Editing a helical minibinder against a DUF3168 protein

The target was a DUF3168 domain-containing protein from Bacillales: MSLVFGALQKAILDRLRSDVAVTSLLNQEKNTKGIYDYVTESTVYPYIVIGEPRVDAFSVKTEDVKDYSVTLHIWSNYKGNSEVYKILSAIYESLKYKLKISGYTTVKTSCNDTRVFTDIDGIHRHGVFTLKISLQKEK

The starting design was a 63-residue minibinder: MDPFDVQYRKLLRRLARRAPDMSGEQYEEALDRLRRAYRRKRRQYEDWQDRVDRRSRRRRRRR

Co-folded model of the target and the binder:
Amino acid sequence: MSLVFGALQKAILDRLRSDVAVTSLLNQEKNTKGIYDYVTESTVYPYIVIGEPRVDAFSVKTEDVKDYSVTLHIWSNYKGNSEVYKILSAIYESLKYKLKISGYTTVKTSCNDTRVFTDIDGIHRHGVFTLKISLQKEK
Amino acid sequence: MDPFDVQYRKLLRRLARRAPDMSGEQYEEALDRLRRAYRRKRRQYEDWQDRVDRRSRRRRRRR
Repeated sequence: MSLVFGALQKAILDRLRSDVAVTSLLNQEKNTKGIYDYVTESTVYPYIVIGEPRVDAFSVKTEDVKDYSVTLHIWSNYKGNSEVYKILSAIYESLKYKLKISGYTTVKTSCNDTRVFTDIDGIHRHGVFTLKISLQKEK
Repeated sequence: MDPFDVQYRKLLRRLARRAPDMSGEQYEEALDRLRRAYRRKRRQYEDWQDRVDRRSRRRRRRR
């Protein structure tokens, strides 16, 4: 995979971890602030996991501009939807402004793809938020 | 690690902790229900994600 995947994932991590409106709603683990690029069975709720970036294989934009997607997963053990809705809203408010990614110009950002699932135990909530971003390589 | 697999493992572990209070048949049935529900939810998520990805490819050429 290209270096852009790592830079994109890092940019999302840094933006969300620096946004107190987001982190204050999550578990208060010192280093991660509740935001992860991988999780284990011991990860405390609520938390956000940033999935691996994807590039749109069918994009026919110029060779310098490509479309990427990153899906964020939110896990909540609050009984009901209010916690996951608050977290999704905070993510939206944080990511609706263009990210700055070294070596690339952000052409377009879309934050309109969100869904909540009730987990298989009927109790946990699983939020899904897909960020779509078009990047143009500089230089 | 796949975040769906992490959550599934948490629920399997919770079920395993209840196993001493269950008959073998009760445990196997609960395990089967959990496994089926996990597969159903994963399929629902993948279908949704596919729709999201296809929306991008349509380009809203509606333009």

The site was a face of the target's strands, including H73, W75, F117, H126 and V128, bordered by loops around E41 and D119. The binder's first helix reached these loops, while its second ran from target I120 across the strands toward target K132. All structures and outcomes here were computed, and none was tested by experiment.

Round 1 tried K10R+A37G. Binder K10, in the first helix, lay against target E41 and Y45 and hydrogen bonded to the T43 backbone, while binder A37, in the second, touched target I120. The variant was predicted to bind more strongly than the start and became the current lead. Arginine kept the lysine's contacts and added hydrogen bonds to target Y45 and the E41 backbone, whereas glycine only grazed I120. Arginine's extra donors may have helped, but neither edit was tested alone.

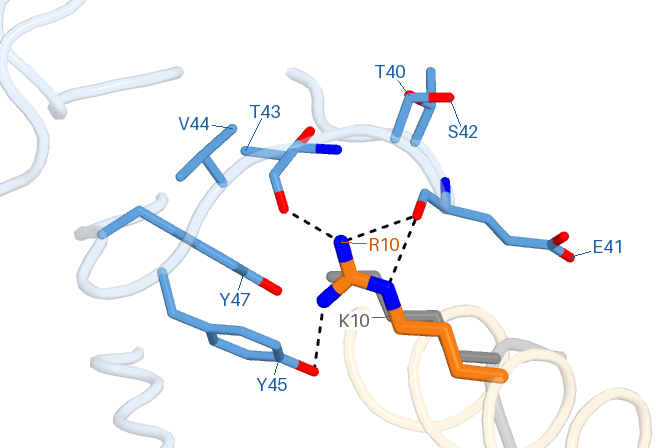
K10R beside target E41, T43 and Y45, with the old side chain gray, the new one orange and target residues blue. Only one of the repeated predictions is pictured each time, with dashes for its possible hydrogen bonds; the text counts only contacts that most of the models share.

Round 2 tried Q7R. Binder Q7, in the first helix, hydrogen bonded to target Y45 and D119 and rested on W75. Predicted binding was worse, and the edit was dropped. Arginine formed salt bridges with target D119 and D121 and hydrogen bonds with Y45 and H124, but binder L11 and R14 lost target D121, and binder L34 lost I120. The longer side chain probably gained its contacts at its neighbours' expense.

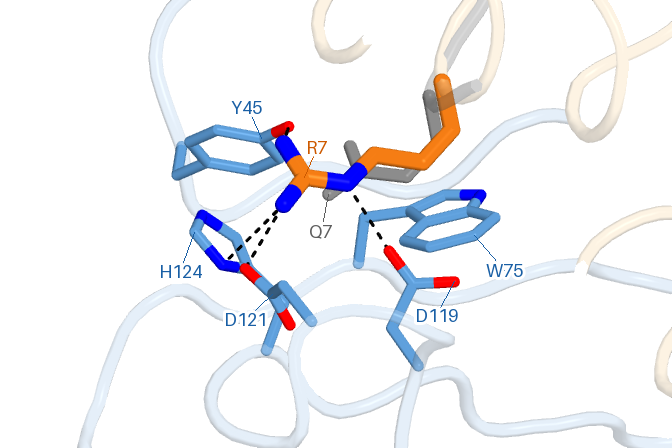
Q7R among target Y45, W75, D119, D121 and H124.

Round 3 tried Q7T, shortening the glutamine that linked target Y45 and D119. Computed affinity was compromised, so Q7 stayed. Threonine still touched target W75 and D119 but lacked the hydrogen bonds, and binder R14 again lost its salt bridge to target D121. Glutamine seemed to offer enough reach without arginine's bulk and charge.

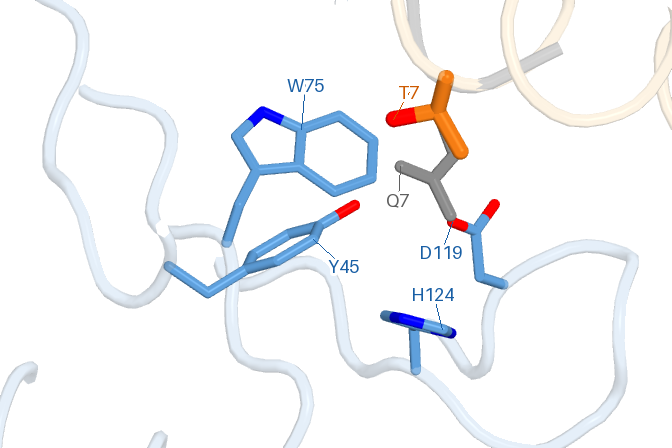
Q7T near target Y45, W75 and D119.

Round 4 tried W48F+D53F in the second helix. Binder W48 covered target D113, T114, R115 and V128, and binder D53 formed a salt bridge with target R54. The pair was predicted to be a wash and was not kept. Binder F48 covered the same patch, and F53 leaned on target R54. A smaller aromatic ring apparently sufficed at 48, although the edits could have offset each other.

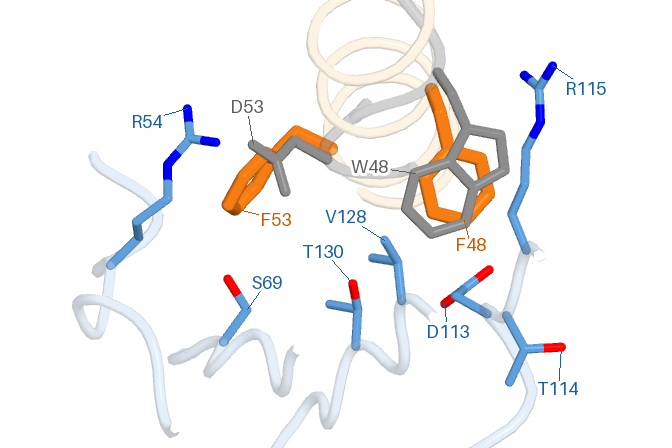
W48F+D53F with target R54, D113, R115 and V128.

Round 5 tried P3K+F4R+L34I. Binder P3 sat against target V49 and H73, F4 against target H126, and L34 against target I120. The prediction was a large loss in affinity, and the edits were discarded. The binder could no longer be placed reliably, so no new contacts could be read. Positive charges at the start of the first helix may have spoiled its nonpolar packing, but no single edit could be blamed.

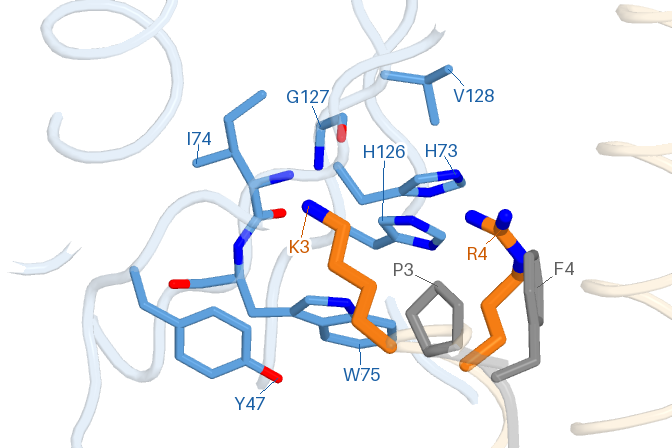
P3K+F4R, laid onto the earlier design's pose, near target H73, W75 and H126.

Round 6 tried D53A, removing the binder carboxylate paired with target R54. The variant was expected to bind about as well as the current lead, which stood. Alanine made no lasting contact, while binder Q7 stopped packing against target D119 and binder Q49 lost its hydrogen bond to target T130. The salt bridge therefore seemed dispensable, as is common where water competes for the charges.

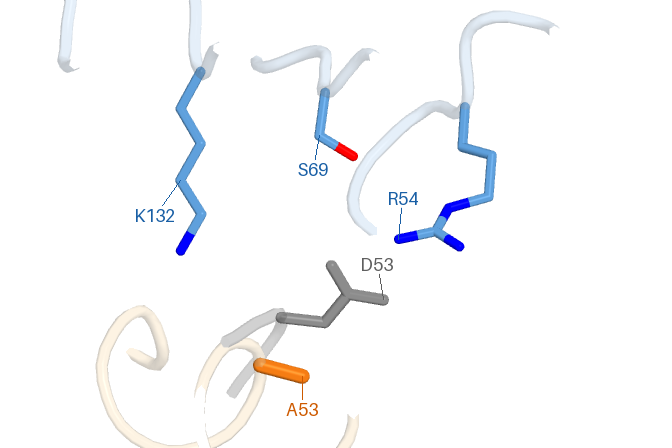
D53A near target R54, S69 and K132.

Round 7 tried V6A, where the binder's first helix met target V39 and T40. This variant was predicted to bind about as strongly as the current lead and was not adopted. Alanine touched only T40, and binder R13 gained packing against target E41. Valine's extra bulk apparently contributed little.

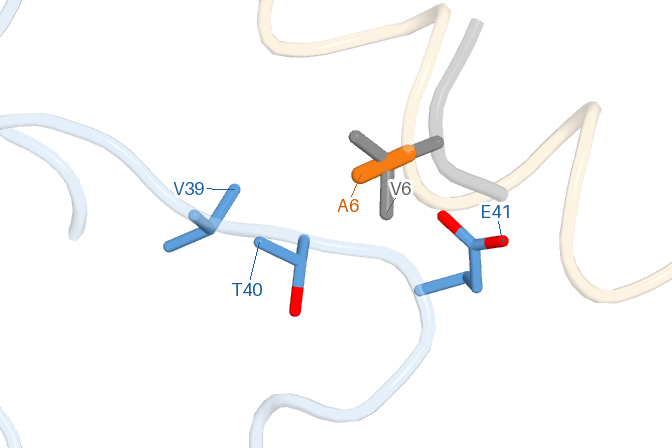
V6A beside target V39, T40 and E41.

Round 8 tried L34Y+D53L+R57A along the second helix. Binder L34 touched target I120, D53 paired with target R54, and R57 by then had no stable partner. Modelled binding was better, and this variant became the current lead. Tyrosine reached target I120 and D121, leucine lay against R54, and alanine brushed D56. Binder P3, F4 and Y8 gained packing against target W75, H73 and I120 respectively, while binder Q7 and K41 lost theirs against target D119 and I120. Broader packing may have explained the gain, but the credit belonged to the set.

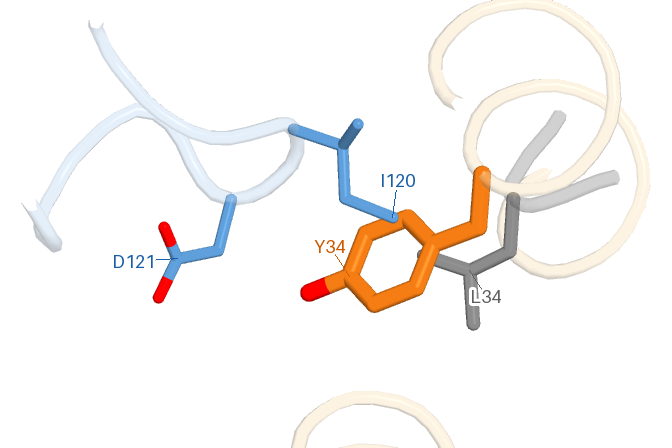
L34Y beside target I120 and D121.

Round 9 tried P3S+R10I. Binder P3 rested on target V49 and W75, and binder R10 hydrogen bonded to target E41, T43 and Y45. Computed affinity was essentially unaltered, and neither edit was kept. Isoleucine retained only packing against E41, but serine hydrogen bonded to target W75, and binder Q7 to target H124. These new bonds may have compensated for those lost at position 10.

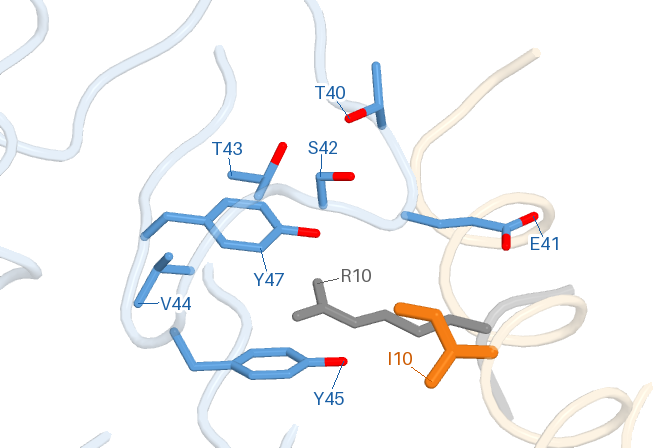
R10I near target E41, T43 and Y45.

Round 10 tried V6I+R60T. Binder V6 touched target V39, T40 and E41, while binder R60, late in the second helix, formed a salt bridge with target D67. The prediction was a wash, leaving the current lead in place. Isoleucine kept T40 and E41, and threonine found no steady partner. This outlying salt bridge also appeared to matter little.

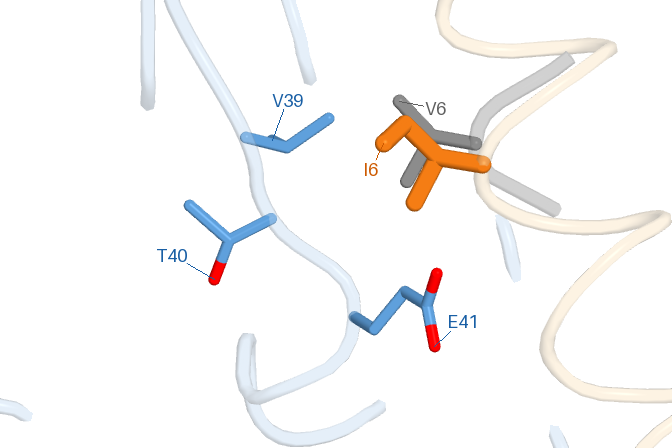
V6I beside target V39, T40 and E41.

Round 11 tried R10F, replacing the arginine bonded to target Y45 and the backbone of E41 and T43. The model showed a loss in affinity, so R10 stayed. Phenylalanine lay against target V39, T40 and E41, and binder V6 lost its hold on V39 and T40, although binder R17 gained a salt bridge to target E41. The ring could not donate hydrogen bonds and probably displaced its neighbour as well.

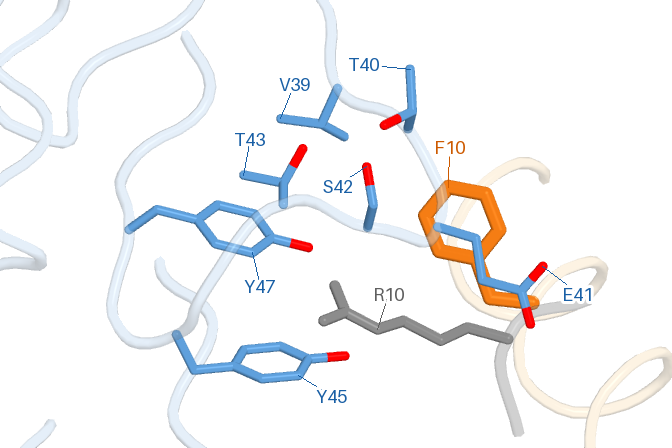
R10F with target V39, T40, E41 and Y45.

Round 12 tried K41H in the second helix. Binder K41 lay against target F117, hydrogen bonded to H126 and formed a salt bridge with D119. The variant was expected to bind more avidly and became the current lead. Histidine gave up the salt bridge, kept the other contacts and reached target W75, which binder P3 released. Binder Q44 also met target F117. A compact ring able to hydrogen bond likely suited this aromatic cluster better than a flexible, charged chain.

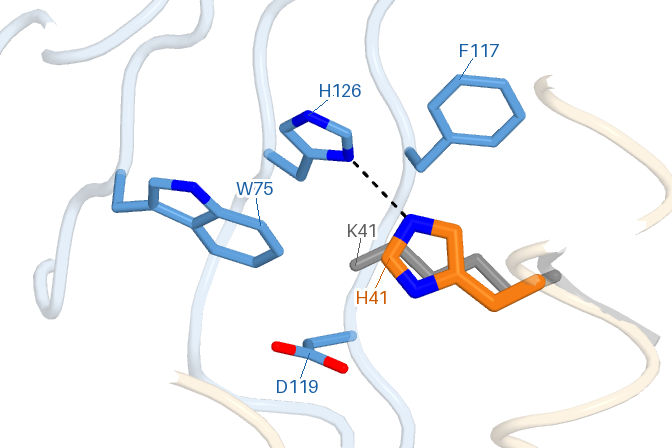
K41H among target W75, F117, D119 and H126.

Round 13 tried V6Q+S56Y. Binder V6 rested on target V39, T40 and E41, and binder S56 hydrogen bonded to target K132. The variant was predicted to bind far more weakly and was set aside. Glutamine bonded to the target E41 backbone, while tyrosine lay against target D67 and K132 and bonded to S134 instead of K132. Binder Q7 lost its packing against target Y45. These contacts did not explain so large a drop.

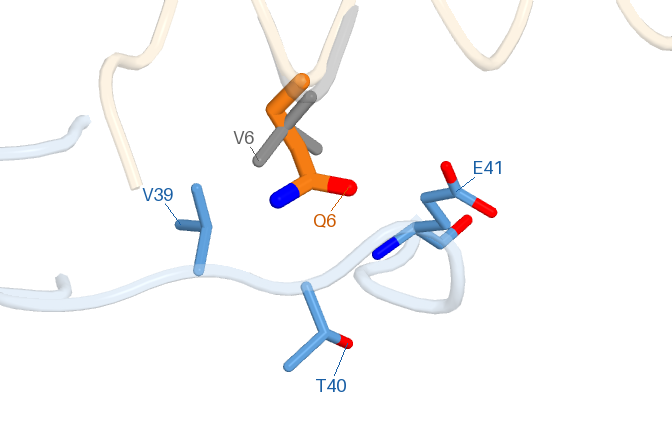
V6Q beside target V39, T40 and E41.

Round 14 tried W48E+S56D, changing the tryptophan over target D113, T114, R115 and V128 and the serine bonded to target K132. Predicted binding was worse, and both edits were dropped. Glutamate scarcely reached R115. The new aspartate formed a salt bridge with K132 but sat near the target's own D56. Lost aromatic packing, charge repulsion or both could have been responsible.

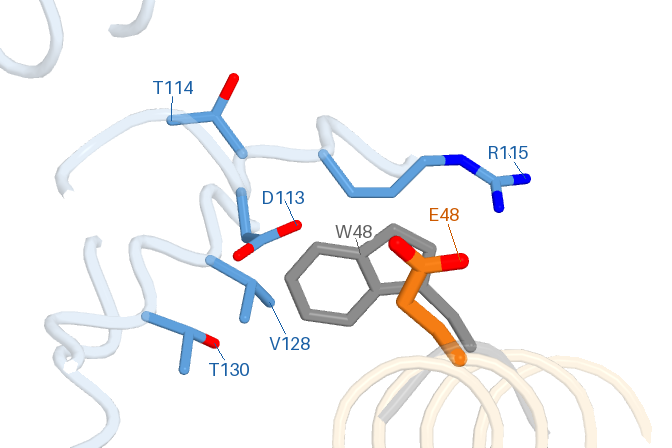
W48E near target D113, T114, R115 and V128.

Round 15 tried R14Y in the first helix, where binder R14 now rested against target H124. Computed affinity was about the same, so R14 remained. Tyrosine also rested on H124, binder P3 regained target W75, and binder H41 traded W75 for a hydrogen bond to target D119. Position 14 apparently did not need a charge in this design.

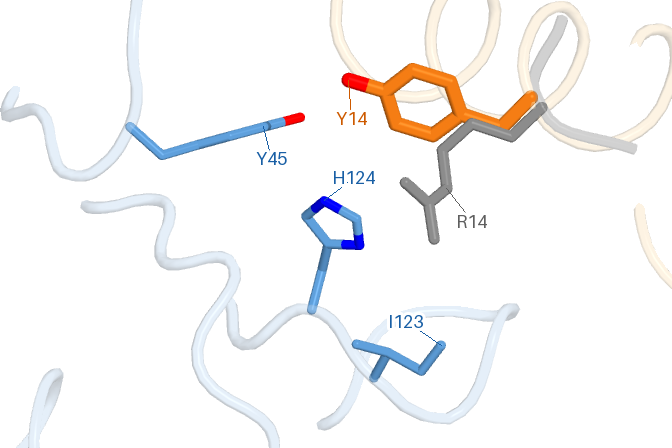
R14Y near target Y45, I123 and H124.

Round 16 tried R10F+W48F+Q49M. Binder R10 held the target's E41 loop, W48 covered the patch around target R115, and Q49 hydrogen bonded to target T71 and T130. The combination was predicted to be a large setback and was rejected. Binder F10 touched only target Y45, F48 exchanged target D113 for F117, and M49 made only glancing contacts. Losing hydrogen bonds from both helices was a plausible cause, though the edits' shares could not be separated.

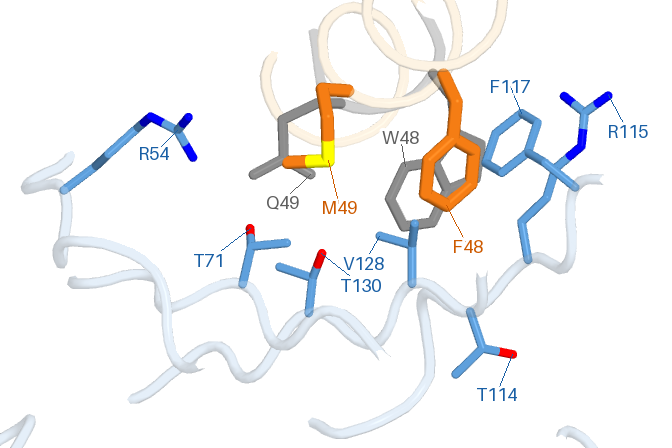
W48F+Q49M with target T71, R115, F117, V128 and T130.

The best design overall came from round 12, carried K10R+L34Y+A37G+K41H+D53L+R57A, and was predicted to bind far better than the start, with a confidently modelled interface.

Its sequence was: MDPFDVQYRRLLRRLARRAPDMSGEQYEEALDRYRRGYRRHRRQYEDWQDRVLRRSARRRRRR

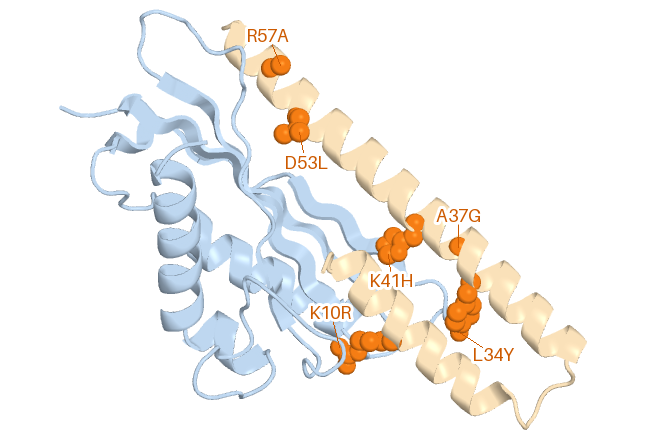
The whole final complex, with the target pale blue, the binder pale orange and side chains that differ from the start as orange spheres.

In the binder's first helix, the predictions favored hydrogen bond donors of suitable length: glutamine at 7 for target Y45 and D119, and arginine at 10 for the target's E41 loop, although isoleucine there was tolerated alongside P3S. In the second helix, they favored histidine at 41 among target W75, F117 and H126, and an aromatic ring at 48 over target R115 and V128. Binder Y34, L53 and A57 were favored as a set, and G37 only in company with R10. Binder F4, Y45, Q49 and S56 also carried the interface, though none was tested alone. Position 6 accepted smaller or larger aliphatic side chains, position 14 accepted tyrosine, and the salt bridges from 53 and 60 seemed optional.

The predictions argued against arginine or threonine at 7 and phenylalanine at 10. They also disfavored W48E+S56D and, most strongly, P3K+F4R+L34I, V6Q+S56Y and R10F+W48F+Q49M. Overall, they favored well-placed hydrogen bonds at the target's loops and ring packing on its strands over additional salt bridges.